How could a small protein grip a row of helices that offered greasy aliphatic side chains and broad aromatic rings, with charged groups right beside them? A partner had to cover the former while accommodating the latter. That was the problem posed by our target, a putative T7SS-secreted protein from Streptomyces.

Target sequence: MAELGETSDPRALVPGNPDSLTTTAQSLLAYGDVLVEAGEGLAKIDTVDGWRGPAGDAFRDRFHGQPARWTEAGNEFHAAANALYDYLHTLRAAQQRAAEAISRYARGEAATANAKNAHDRQVTEARGKGDNTEIPFDSEGRALKRLCG

We began with a 68-residue minibinder, two helices joined by a loop.

Starting binder: MSEKIKEILKEIEEDLKSLKKAIASMADTVENGDMDEESAKKLKAIIDFLDTLYDDMMSDNEEVKKEV

Structure prediction before any mutation:
């Protein structure tokens, strides 16, 4: 949407909120740890003496592999967090490059303005000596509005 | 000791509800995040896997409840 020279905000050139994504990634890591701990807790359940009969048999048949599945879910939340961190590094680097481009553009505009001021001073001195040099630049297209930002 | 099994199933169900909310939050991040196509694809694959895992674990929980 925005282009270089239209903004001084890097996020206008490279949209995205790395602080918000960082918070989300940290939450995903923390929740992944909770899931791994749940899997470890399930793995330690001792049911031998108290779970004889059909209900205990059904639980063991269905939940025999549950601890590993909880651990796997936790690992997938960690994988999601890592994918977000990878993107975050890319996003931050792009926004930093945008900030640097904005800075270079601003220095170039200042250098152009300084060169124009020096030219105008030279023209003013030449006109005082009767020299007929024209002012070739039209800087007034937007400056004459008095509302240029 | 079917009461102990009922307590464990209730804890697992509460944890599964929390897992479903966390999956939904990750999906919101993908949809609302201004991220590139490759990153979104990776997270979508993870979300799809987690949805399948959630369904399987919930189905196991529901089947054991029939026996308790």
């Amino acid at each position: 949407m925005a282009e270089l020279g239209e903004t001084s905000d890097p996020r206008a050139l490279v949209p995205g909120n790395p602080d918000s994504l960082t918070t989300t990634a940290q939450s995903l890591l923390a929740y992944g740890d909770v899931l791994v701990e749940a899997g470890e807790g399930l793995a330690k359940i001792d049911t031998v003496d108290g779970w004889r009969g059909p209900a205990g048999d059904a639980f063991r048949d269905r939940f025999h592999g549950q601890p590993a599945r909880w651990t796997e879910a936790g690992n997938e939340f960690h994988a999601a967090a890592n994918a977000l961190y990878d993107y975050l590094h890319t996003l931050r680097a792009a926004q930093q490059r945008a900030a640097e481009a904005i800075s270079r553009y601003a220095r170039g505009e200042a250098a152009t303005a300084n060169a124009k001021n020096a030219h105008d001073r030279q023209v003013t001195e030449a006109r005082g000596k009767g020299d007929n040099t024209e002012i070739p630049f039209d800087s007034e297209g937007r400056a004459l509005k008095r509302l240029c930002g | 000791m079917s009461e102990k099994i009922k307590e464990i199933l209730k804890e697992i169900e509460e944890d599964l509800k929390s897992l479903k909310k966390a999956i939904a939050s990750m999906a919101d991040t993908v949809e609302n995040g201004d991220m590139d196509e490759e990153s979104a694809k990776k997270l979508k694959a993870i979300i799809d896997f987690l949805d399948t895992l959630y369904d399987d674990m919930m189905s196991d929980n529901e089947e054991v409840k029939k026996e308790v």

Every structure and outcome here was computed, and none was measured in an assay. Each variant carried one binder substitution and was compared with the baseline, the best design up to that point.

## Variant 1: I8T

Our first variant, I8T, was predicted to stabilize binding. In the binder's first helix, isoleucine had rested against the target's I45, W51 and F59. Threonine gave up I45 but kept both rings, and the binder's neighboring L9 gained contact with F59. Perhaps the smaller side chain let the helix settle closer. I8T entered the baseline.

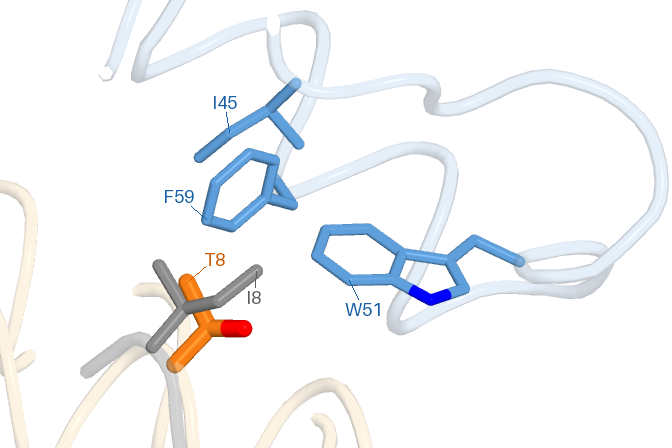
I8T beside the target's I45, W51 and F59, with the old side chain gray, the new one orange and target residues blue. In every panel, a dashed line is a polar contact in that particular model; the text follows the consensus of the predictions, so the two can differ.

## Variant 2: L53F

We then come to L53F in the second helix, where the predicted outcome was a steep decline. Leucine had lain against the target's R69 and A73, and phenylalanine reached W70 too. But contacts shifted elsewhere, and the binder's L9 and L19 lost the target's F63 and L35, respectively. The ring may have been too bulky for both helices to stay seated.

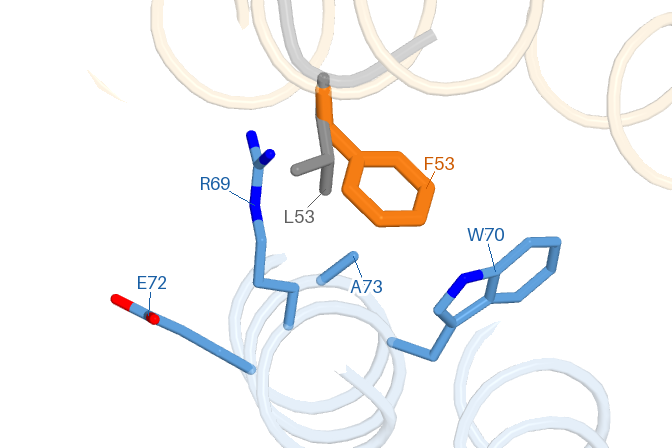
L53F with the target's R69, W70, E72 and A73.

## Variant 3: S25L

All told, the S25L variant was expected to bind far more weakly. This first-helix serine had no steady target contact, whereas leucine touched the target's T24. Farther back, the binder's L19 again lost the target's L35. The added bulk possibly nudged the helix out of position.

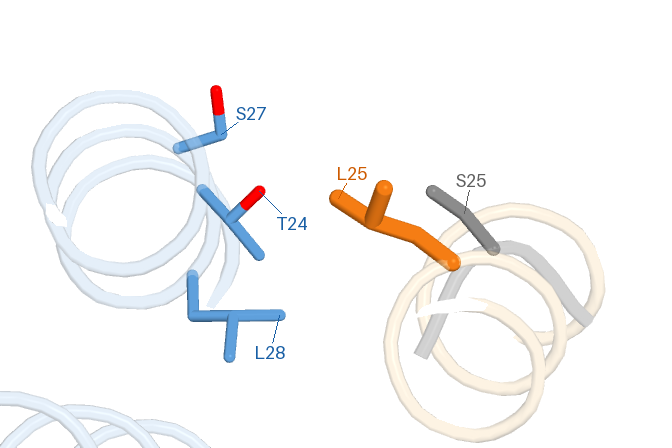
S25L with the target's T24, S27 and L28.

## Variant 4: I23Y

For I23Y, the prediction was a major setback. Isoleucine, in the first helix, had touched the target's F77. With tyrosine, no reliable binding arrangement emerged, so there were no new contacts to inspect. A large ring with a hydroxyl may have fitted this spot poorly.

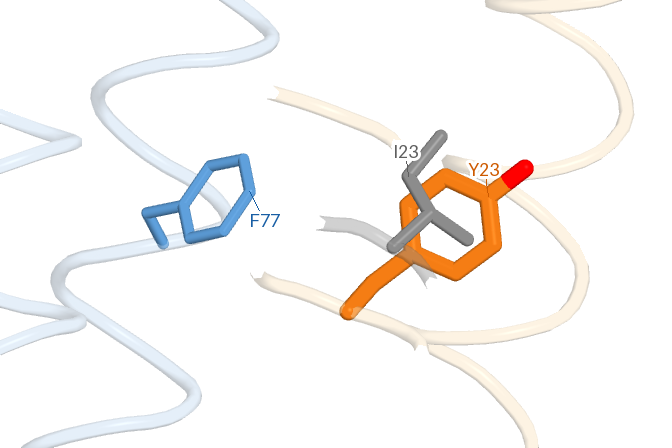
I23Y with the target's F77.

## Variant 5: L16R

L16R came out as strongly destabilizing for modelled binding. Leucine had met the target's W70 midway along the first helix, while the arginine variant could not be placed with confidence. A plausible reason was the cost of burying a charge in a nonpolar contact.

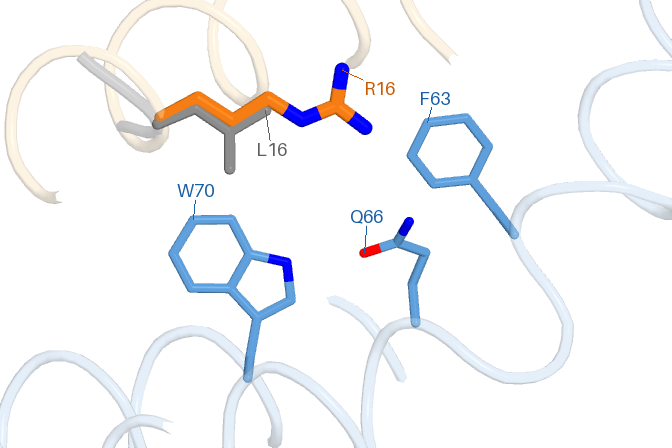
L16R laid onto the baseline pose, with the target's F63, Q66 and W70.

## Variant 6: D36Y

In the binder's loop, D36Y brought a sharp decline in predicted binding. Aspartate had sat against the target's Y87. Tyrosine instead met the target's W51, at the opposite end of the site, because the binder had adopted a different pose. That new aromatic contact apparently did not repay losing the original arrangement.

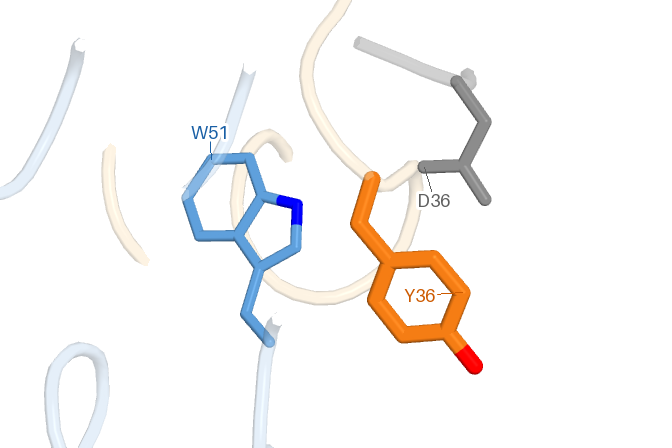
D36Y with the target's W51, the old binder laid onto the new pose.

## Variant 7: D60A

The D60A variant was computed to hold the target much more weakly. This second-helix aspartate had touched the target's F63, formed a salt bridge with R62 and hydrogen-bonded to Q66. Alanine could make neither polar bond, and the complex became uncertain, suggesting that the carboxylate helped anchor this end.

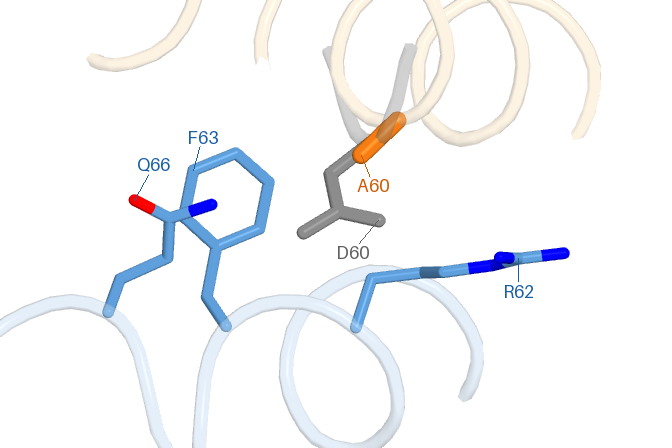
D60A laid onto the baseline pose, with the target's R62, F63 and Q66.

## Variant 8: D36A

Back in the loop, D36A was a large predicted setback. Where aspartate had lain against the target's Y87, alanine yielded no dependable pose. Since a small replacement fared badly too, bulk alone seemed an unlikely explanation at this position.

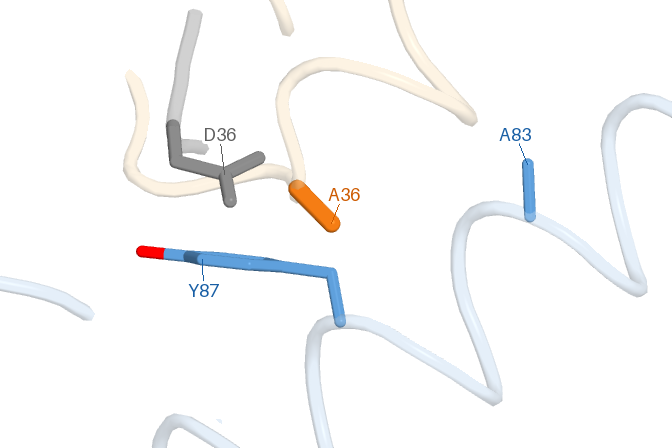
D36A laid onto the baseline pose, with the target's A83 and Y87.

## Variant 9: S18M

The predicted verdict on S18M was roughly neutral. Serine, in the first helix, had hydrogen-bonded to the target's Y31. Methionine traded that for contact with the target's V34, and the binder's L19 lost its backbone bond to Y31. Nonpolar packing may have offset these losses. The baseline kept serine.

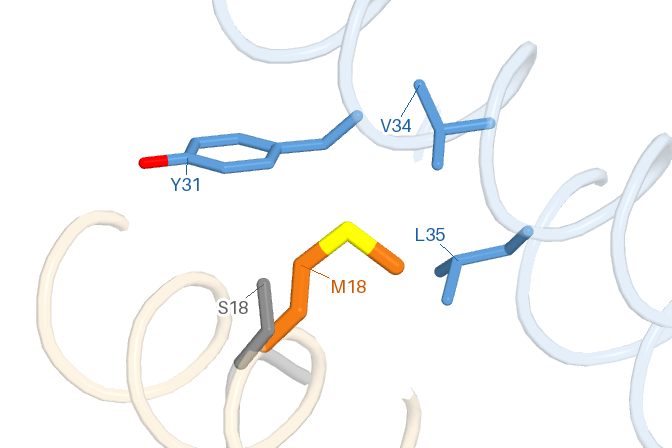
S18M with the target's Y31, V34 and L35.

## Variant 10: A22G

With A22G, predicted binding declined. Alanine had nestled against the target's Y31 and F77, but glycine only grazed them and L28. Contacts also rearranged along the first helix, with the binder's K4 leaving the target's W51. Removing the methyl probably left a gap, and glycine tends to loosen helices.

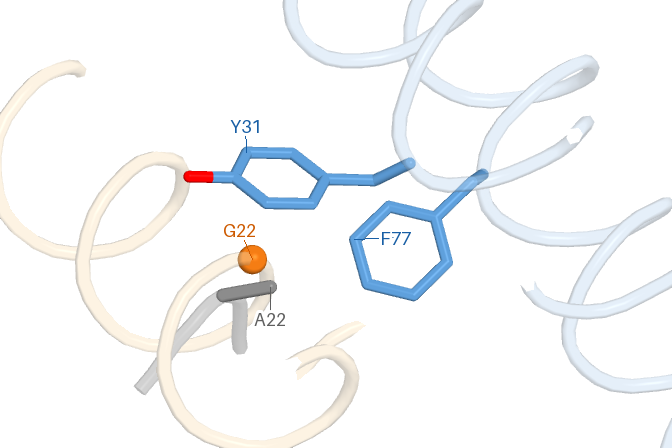
A22G with the target's Y31 and F77.

## Variant 11: M35L

The M35L variant was predicted to bind more strongly. In the binder's loop, methionine had covered the target's L84 and Y87. Leucine kept both and added the target's L21, so its branched shape seemed to fill this hydrophobic corner better. M35L joined I8T in the baseline.

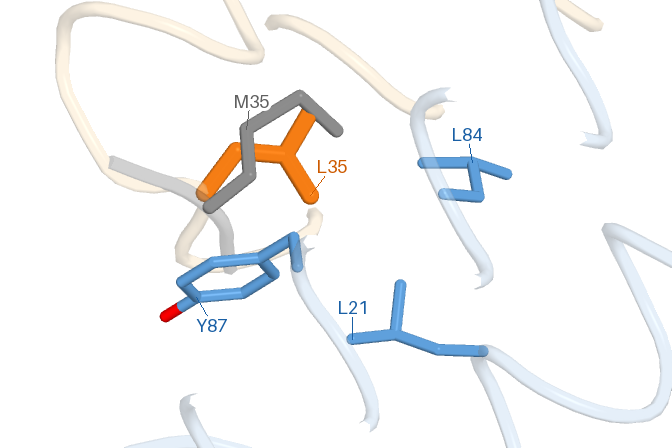
M35L with the target's L21, L84 and Y87.

## Variant 12: M26L

M26L amounted to a neutral change in the predictions. Late in the first helix, methionine had contacted the target's F77 and A80. Leucine kept A80 and swapped F77 for L28, while the binder's T29 lost the target's T24. This looked like an even trade, and methionine stayed.

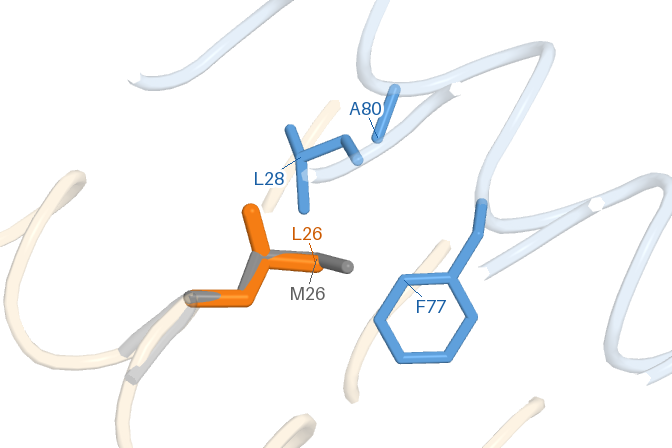
M26L with the target's L28, F77 and A80.

## Variant 13: L16M

L16M was about neutral for computed binding and was not retained. Methionine lay against the target's W70 as leucine had, although the binder's L9 and D60 lost links to the target's F59 and Q66, respectively. Taken with the arginine result, this suggested a position that needed hydrophobicity more than an exact shape.

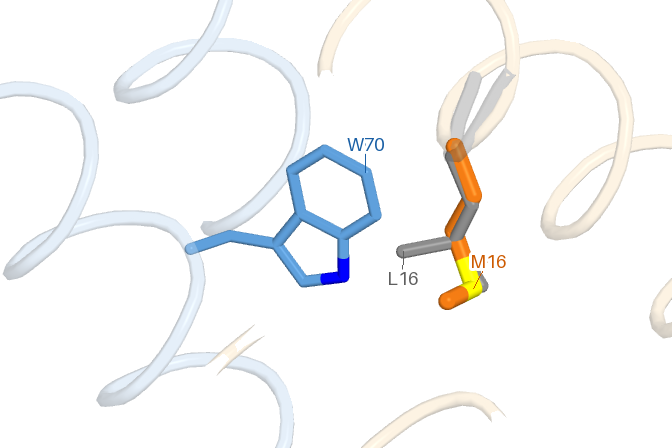
L16M with the target's W70.

## Variant 14: I23A

For I23A, the modelled outcome was a severe decline. Isoleucine now only brushed the target's F77, yet alanine left no credible pose. So slight a contact did not explain the result. With tyrosine also faring badly, I would guess that isoleucine supported the packing between the binder's own helices.

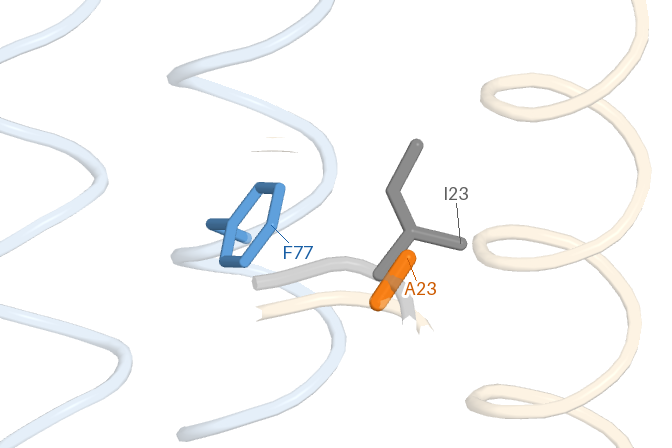
I23A laid onto the baseline pose, with the target's F77.

## Variant 15: D36V

The D36V variant was expected to bind far less tightly. Valine is close to aspartate in size, but the arrangement against the target's Y87 gave way to an uncertain placement. Tyrosine, alanine and valine all lacked the carboxylate, which may have shaped the loop or capped the second helix. The target contact alone did not settle it.

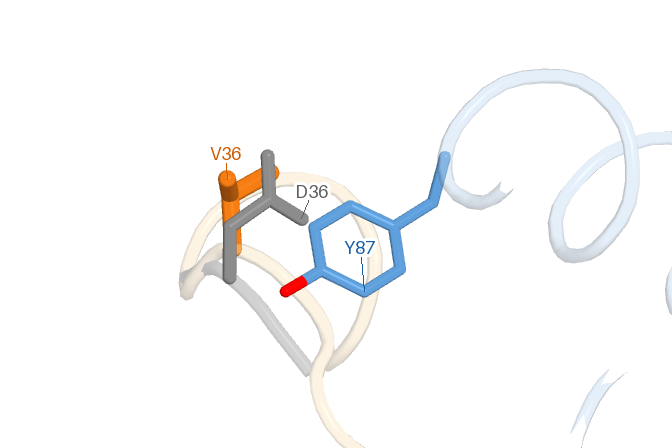
D36V laid onto the baseline pose, with the target's Y87.

## Variant 16: E67K

E67K made essentially no predicted difference. Near the binder's C terminus, glutamate had no persistent partner in the baseline, and lysine touched the target's A58. This peripheral position seemed indifferent to the charge reversal, and glutamate remained.

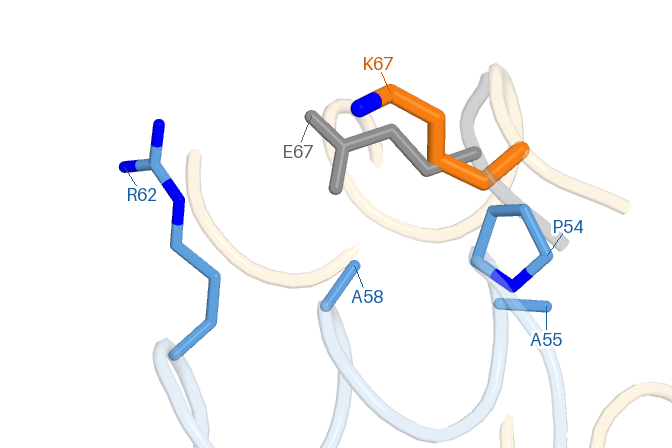
E67K with the target's P54, A55, A58 and R62.

## What the target asked of a binder

The best design was I8T+M35L, with a confidently modelled interface and far better predicted binding than the starting design.

Final binder: MSEKIKETLKEIEEDLKSLKKAIASMADTVENGDLDEESAKKLKAIIDFLDTLYDDMMSDNEEVKKEV

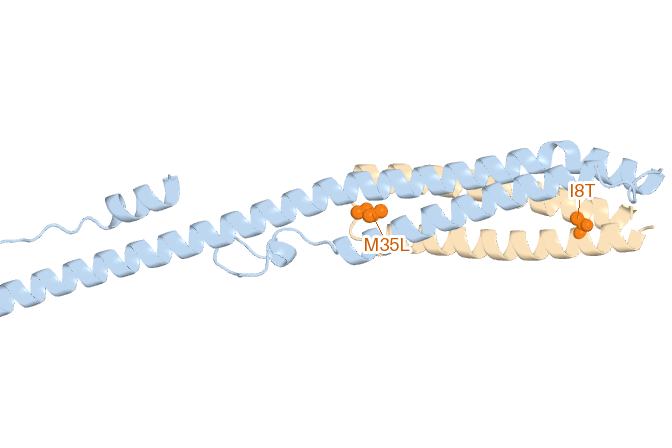
The whole final complex, with the target pale blue, the binder pale orange and the substituted side chains as orange spheres.

So what did the predictions favor? Along the binder's first helix, they favored a compact threonine at 8 against the target's W51 and F59, leucine or methionine at 16 against W70, and alanine at 22 between Y31 and F77. Isoleucine was preferred at 23, while 26 accepted methionine or leucine. In the loop, they favored leucine at 35 against the target's L21, L84 and Y87, followed by aspartate at 36.

On the second helix, they favored leucine at 53 and a carboxylate at 60, which finally paired with the target's Q66 and R69. The binder's L19, L43, I46, F49, L50, M57 and V64 supplied further packing but were never varied.

The predictions argued against extra bulk at binder positions 25 and 53, arginine at 16, glycine at 22, and replacing I23, D36 or D60. Positions 18 and 67 offered more freedom. Above all, they favored well-fitted side chains that kept both helices seated, since gaining a contact was not enough by itself.